The target was an L,D-TPase catalytic domain-containing protein from Negativicutes.

Target sequence: MGQRTLTLEMGVLTFRDGAGNVIATFKAATGKWGATDPTVENIGPCPPGTYTLYPSEVTGGTAVSFVERNLIAHENWGLYRAPLHPNAGTDTFGRDGFFLHGGLMSPLFFHGSAGCINVGTPWDAELFPLILQSGDPILVIVSKYPNEWSTKPAWDVYIG

Starting minibinder sequence: MSEKLAKSLEELIDKYGDLDGREELRDVVKMSYDIVKDISERNPDDDQEKVEELLEDLEELYEKIDEKIEELENQ

Predicted complex (target, then binder):
Amino acid sequence: MGQRTLTLEMGVLTFRDGAGNVIATFKAATGKWGATDPTVENIGPCPPGTYTLYPSEVTGGTAVSFVERNLIAHENWGLYRAPLHPNAGTDTFGRDGFFLHGGLMSPLFFHGSAGCINVGTPWDAELFPLILQSGDPILVIVSKYPNEWSTKPAWDVYIG
Amino acid sequence: MSEKLAKSLEELIDKYGDLDGREELRDVVKMSYDIVKDISERNPDDDQEKVEELLEDLEELYEKIDEKIEELENQ
Repeated sequence: MGQRTLTLEMGVLTFRDGAGNVIATFKAATGKWGATDPTVENIGPCPPGTYTLYPSEVTGGTAVSFVERNLIAHENWGLYRAPLHPNAGTDTFGRDGFFLHGGLMSPLFFHGSAGCINVGTPWDAELFPLILQSGDPILVIVSKYPNEWSTKPAWDVYIG
Repeated sequence: MSEKLAKSLEELIDKYGDLDGREELRDVVKMSYDIVKDISERNPDDDQEKVEELLEDLEELYEKIDEKIEELENQ
């Protein structure tokens, strides 16, 4: 049984088990709405390449943490968050601080990300429990074309 | 917790202070209530006394936002 993977391509985040079977898919985005240049700090999508996600580094999942982080601190990472550690060979263009997280899908809160991969809430409540079923690290693969950018406004795509 | 939460949401109201912005904030408060209730029922690590306080605070905030919306509609 190989390593579990998350692949982000064309706005779809696909979770596969160690045999390569698709377990689930999620709509996802990375970077500010419409951004395509991964070299631009705080605007561009998560750089293409591979990252490692450690289930032991997942945080969140409680009502108190949700309220503290999203409603009080206005950090809008939803129910769950986990760091993405760039693997050797991934060029991050000097950028750092990449995460996979949820987020409230409201025009008041959602304007894209600074380069994190955002799956939205409540869909993080489906994804992250799957991640947590094992302590084994997950290989995260970011495509050169990670987003679905369409003629629709981003909020139409991600507001449920 | 309730004072910080109310202040935070009032700051959002001030930032997005038209009628449409307040309706969106009311929707966020309702979503948040549902999220808090659902995750707390599934997660034994949540302090249930704090969860009950949060739910009461969110319900009260929903009602306050709803009252303000009604007031603005009557202007």

All structures and binding effects described here came from computation rather than measurement.

## Candidate 1

The binder received Leu9Phe/Leu54Ile. Leu9, in helix 1, had no steady target contact, while Leu54, in helix 3, lay against target Val64 and Val67. If both substitutions were made, the binder was predicted to bind better, and this candidate became the current lead. Ile54 kept the same partners, and the larger Phe9 reached target Leu71, plausibly burying more hydrophobic surface.

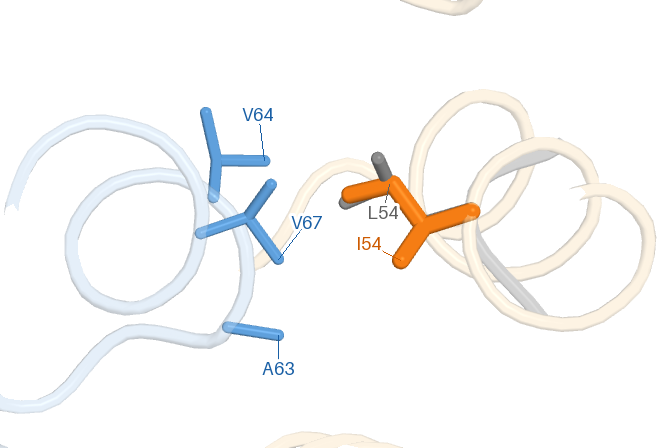
Leu54Ile beside target Ala63, Val64 and Val67, with the old side chain gray, the new one orange and target residues blue. Only one of the repeated predictions is pictured each time, with dashes for its possible hydrogen bonds; the text follows the consensus of the predictions, so the two can differ.

## Candidate 2

Met31Phe/Ile35Phe altered helix 2, where Met31 grazed target Met105 and Ile35 touched target Phe66, Leu79 and Thr121. With this pair, predicted affinity increased, and both substitutions joined the current lead. Phe31 met target Leu104, Thr121 and Pro122, while Phe35 added target Pro122 and Ala125. The rings probably covered this largely nonpolar patch more fully.

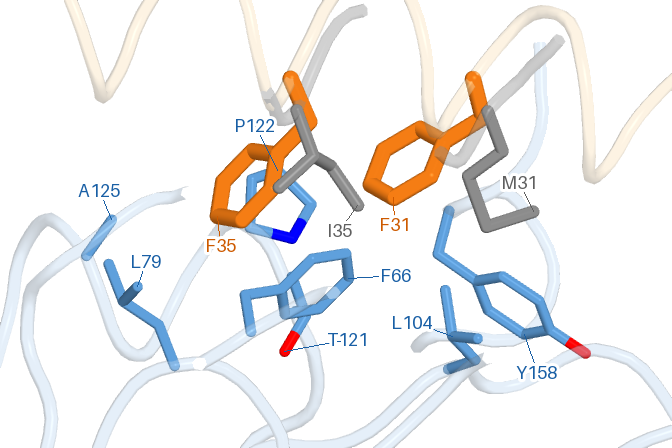
Met31Phe/Ile35Phe with target Phe66, Leu79, Leu104, Thr121, Pro122 and Ala125.

## Candidate 3

Ser8Asn/Val28Ser replaced a serine hydrogen-bonded to target His74 and the Leu71 backbone, and a valine resting on target Phe109. What it produced was much weaker predicted binding. Asn8 kept those bonds, and Ser28 still touched Phe109 while bonding to target Ser106, so the contacts did not explain the loss.

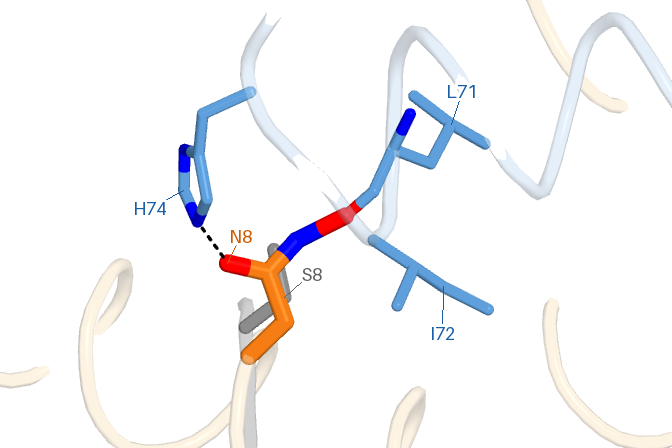
Ser8Asn with target Leu71, Ile72 and His74.

## Candidate 4

Leu5Met/Phe31Met/Ile39Pro changed residues touching target Leu71 and Ile72 (Leu5), the Pro122 patch (Phe31), and Thr62, Ala63 and Leu79 (Ile39). Put simply, the binder was expected to stick far less tightly. No reliable bound structure emerged. Proline may have disrupted helix 2, compounding the loss of the ring.

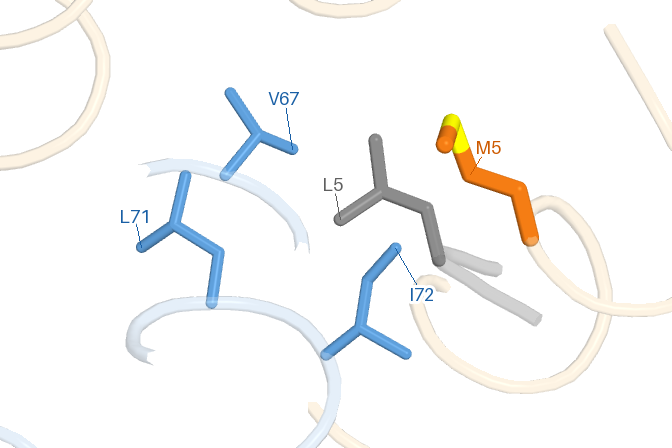
Leu5Met with target Val67, Leu71 and Ile72.

## Candidate 5

In Ile39Lys/Asp45His/Lys50Glu, Ile39 had touched target Thr62, Ala63 and Leu79, Asp45 had brushed Thr62, and Lys50 had leaned on Val64. Once these substitutions were in place, the modelled binder held much more loosely. His45 and Glu50 kept their partners, but Lys39 touched only target Ala125, and binder Asp46 lost its hydrogen bond to the target's Val64 backbone. A long, charged side chain probably fitted poorly at position 39.

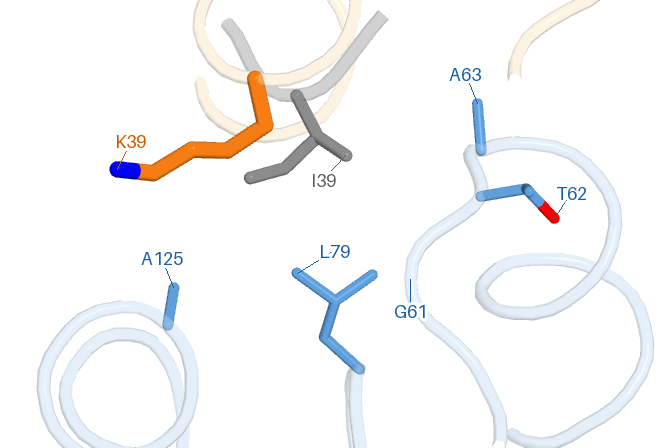
Ile39Lys with target Thr62, Ala63, Leu79 and Ala125.

## Candidate 6

Phe9Ala/Phe35Ile/Asp46Lys removed the rings on target Leu71 and the Phe66 patch, along with a loop aspartate bonded to the target backbone at Ala63 and Val64. If all were made, the binder was predicted to bind far worse. It shifted to a different pose, with Ile35 on target Leu104 and no steady contact for Ala9 or Lys46. Several anchors had apparently gone at once.

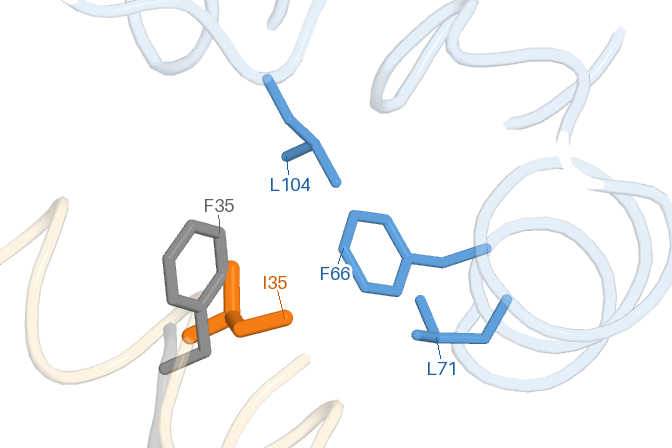
Phe35Ile with target Phe66, Leu71 and Leu104, the old binder laid onto the new pose.

## Candidate 7

Ser40Ile/Ile54Val replaced a serine grazing target Ala63 and an isoleucine spanning target Val64 and Val67. In that event, affinity was expected to decrease. Ile40 found no steady partner, Val54 reached only Val67, and binder Asp46 lost its bond to Val64. Valine was probably too short to span both target side chains.

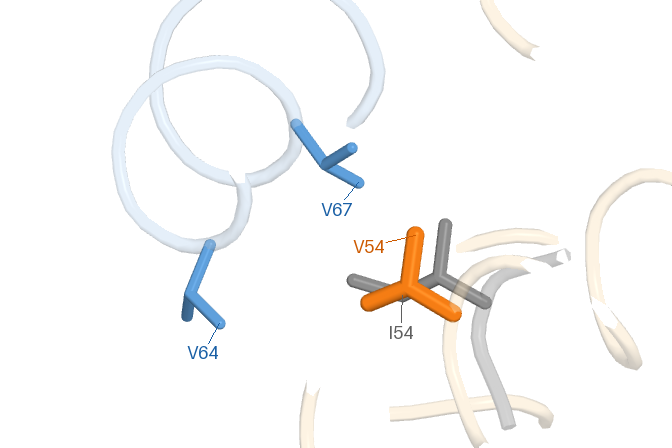
Ile54Val with target Val64 and Val67.

## Candidate 8

Val28Ser/Phe35Ile changed the contact with target Phe109 and the ring covering target Phe66, Leu79, Thr121, Pro122 and Ala125. The computed result was much weaker binding. Ser28 again bonded to target Ser106, but Ile35 retained only Phe66, and binder Phe31 lost target Thr121 and Pro122. This suggested that the neighboring rings supported each other.

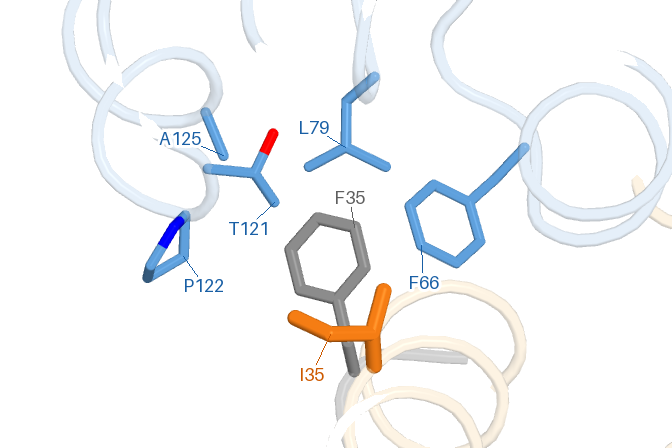
Phe35Ile with target Phe66, Leu79, Thr121, Pro122 and Ala125.

## Candidate 9

Ser8Asn/Phe35Ile/Asn74Glu altered the hydrogen-bonding serine, the ring on the target's Phe66 patch, and a helix 3 residue without steady contact. In short, the binder was predicted to stick much less tightly. Asn8 touched target His74 without bonding to it, Ile35 lost only target Ala125, and Glu74 stayed unengaged. These modest changes only partly explained so large a drop.

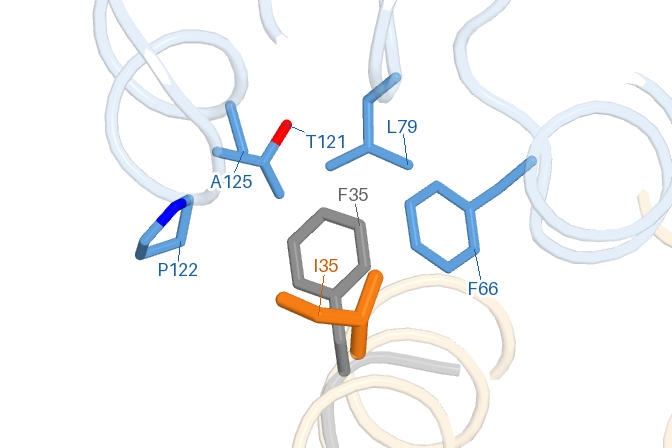
Phe35Ile amid target Phe66, Leu79, Thr121, Pro122 and Ala125.

## Candidate 10

Leu25Tyr/Asp47Trp replaced a leucine lying on target Leu108 and an aspartate skimming target Val64. Once both were introduced, predicted binding became far looser. The complex could not be modelled with confidence, so crowding by either large ring remained only a possibility.

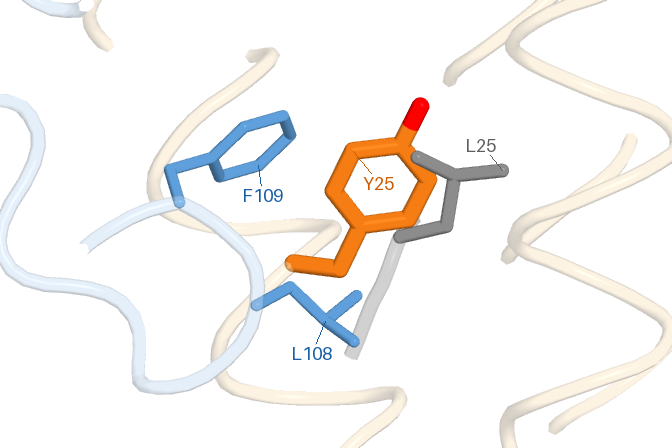
Leu25Tyr with target Leu108 and Phe109.

## Candidate 11

Phe31Leu/Ile54Val shrank the residues touching target Leu104, Thr121 and Pro122 (Phe31) and target Val64 and Val67 (Ile54). If both were shortened, the binder was expected to bind far worse. Leu31 merely brushed target Leu104 and Tyr158, and Val54 again lost Val64. Hydrophobicity without sufficient reach appeared inadequate.

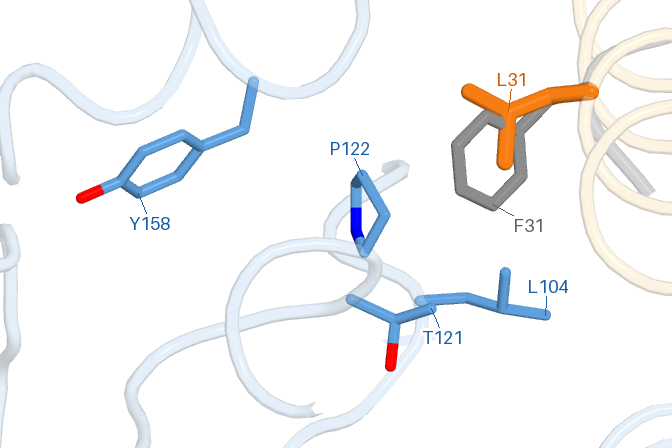
Phe31Leu with target Leu104, Thr121, Pro122 and Tyr158.

## Candidate 12

In Arg22Leu/Ile39Thr/Glu59Lys, only Ile39 had steady contacts, with target Thr62, Ala63 and Leu79. With these substitutions, predicted affinity rose, and all were carried into the current lead. Thr39 kept Ala63 and Leu79, while Leu22 and Lys59 made no steady contact. No new contact explained the gain, although compact threonine may have suited the edge of the patch.

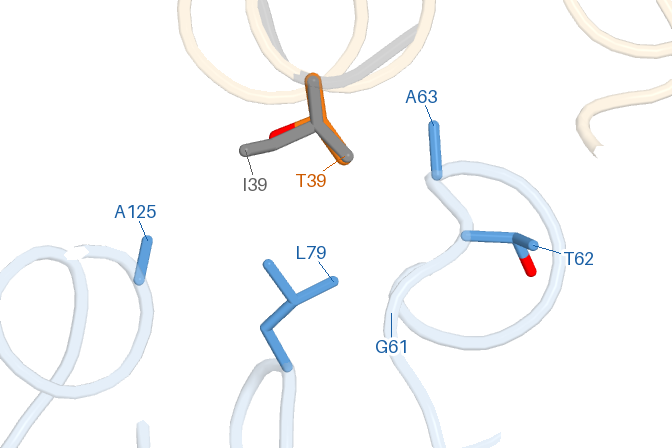
Ile39Thr with target Thr62, Ala63 and Leu79.

## Candidate 13

Ser8Asn/Phe31His changed the serine bonded to target Leu71 and His74 and the ring on target Leu104, Thr121 and Pro122. What followed was much weaker modelled binding. Asn8 bonded to the target's Ile72 backbone instead, and His31 made no steady contact. A smaller, polar ring seemed a poor match for this surface.

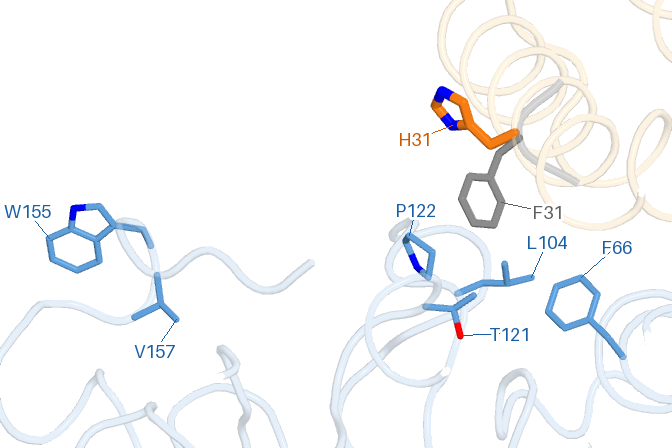
Phe31His with target Leu104, Thr121 and Pro122.

## Candidate 14

Leu5Val/Asp27Ser replaced a leucine touching target Val67, Leu71 and Ile72 and an aspartate grazing target Ile159. Simply put, the pair was predicted to make the binder stick far less tightly. Val5 reached only Ile72, and Ser27 had no steady partner. Shortening position 5 probably left a hydrophobic gap.

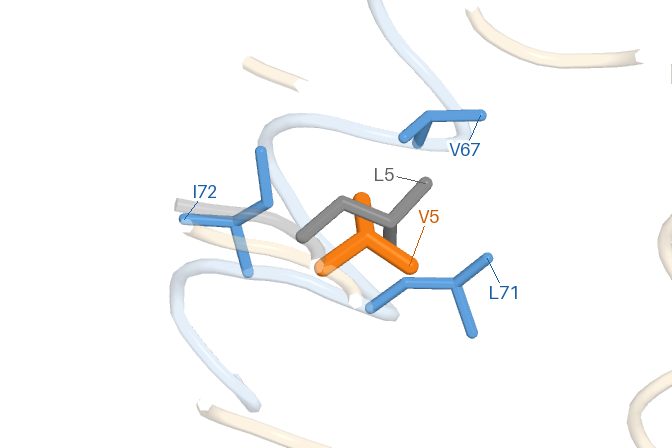
Leu5Val with target Val67, Leu71 and Ile72.

## Candidate 15

Gly21Tyr/Asp46Val altered a glycine just brushing target Leu108 and the aspartate bonded to the target's Ala63 and Val64 backbone. Once they were replaced, the binder was expected to hold much more loosely. No dependable pose was found. Valine's side chain could not accept hydrogen bonds, and tyrosine may not have fitted in glycine's space.

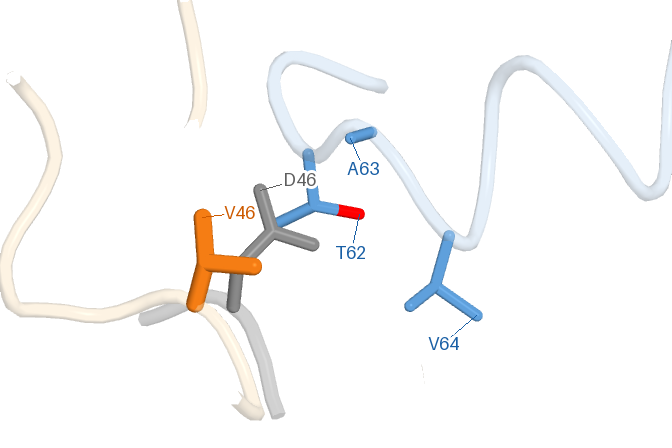
Asp46Val with target Thr62, Ala63 and Val64, the variant laid onto the earlier design's pose.

## Candidate 16

Ser8Tyr/Leu12Phe/Phe35Lys changed two helix 1 residues touching target His74 and the ring on the target's Phe66 patch. If all were made, predicted binding was far worse. The binder's placement was uncertain, but crowding near His74 and a charge on the nonpolar patch were plausible causes.

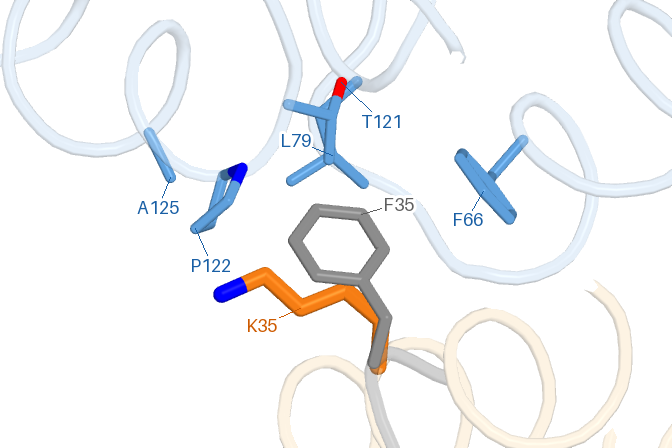
Phe35Lys with target Phe66, Leu79, Thr121, Pro122 and Ala125.

## Candidate 17

In Met1Tyr/Thr39Ile/Asn43Gln, Met1 had touched target Glu68 and Ile72, Thr39 had touched Ala63 and Leu79, and Asn43 had bonded to the Gly61 backbone. In this case, affinity was predicted to fall. Those contacts survived, Tyr1 added a hydrogen bond to target Glu68, and Gln43 settled against target Gly61 and Thr62. The contacts left the decline unexplained, though it was consistent with a preference for Thr39.

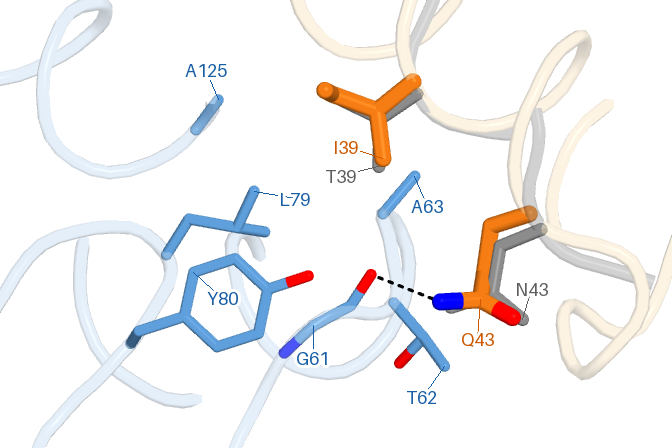
Thr39Ile/Asn43Gln with target Gly61, Thr62, Ala63 and Leu79.

## What the predictions favored

Candidate 12 was the best overall, with a confidently modelled interface and far better predicted binding than the start. It carried Leu9Phe/Arg22Leu/Met31Phe/Ile35Phe/Ile39Thr/Leu54Ile/Glu59Lys.

Final sequence: MSEKLAKSFEELIDKYGDLDGLEELRDVVKFSYDFVKDTSERNPDDDQEKVEEILEDLKELYEKIDEKIEELENQ

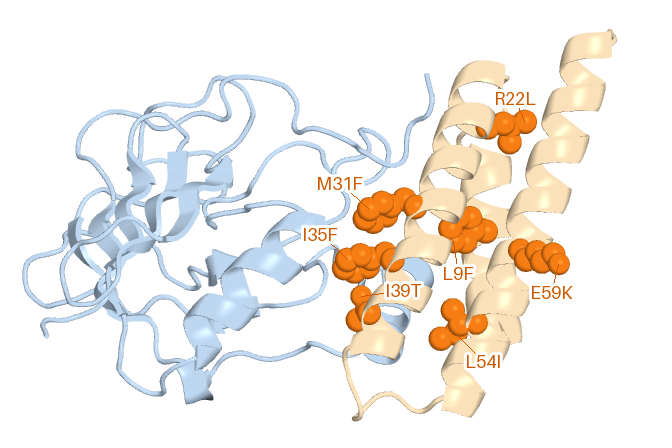
The final complex, with the target pale blue, the binder pale orange and side chains differing from the start as orange spheres.

Because substitutions always came in groups, each positional preference was an inference. The predictions favored phenylalanines at binder positions 31 and 35, covering the target patch around Phe66, Leu104 and Pro122. They also favored hydrophobic side chains with enough reach, namely Leu5, Phe9 and Ile54, along the target helix bearing Val64, Val67 and Leu71, with binder Leu25 and Val28 on target Leu108 and Phe109. Polar residues served at specific points: binder Ser8 at target Leu71 and His74, Asp46 at the target's Ala63 and Val64 backbone, and compact Thr39 beside target Leu79.

The predictions disfavored shortening the hydrophobic anchors, placing polar or charged side chains at binder positions 28, 31 or 35, putting lysine or proline at 39, replacing Ser8 or Asp46, and adding bulky rings near target His74 or Leu108.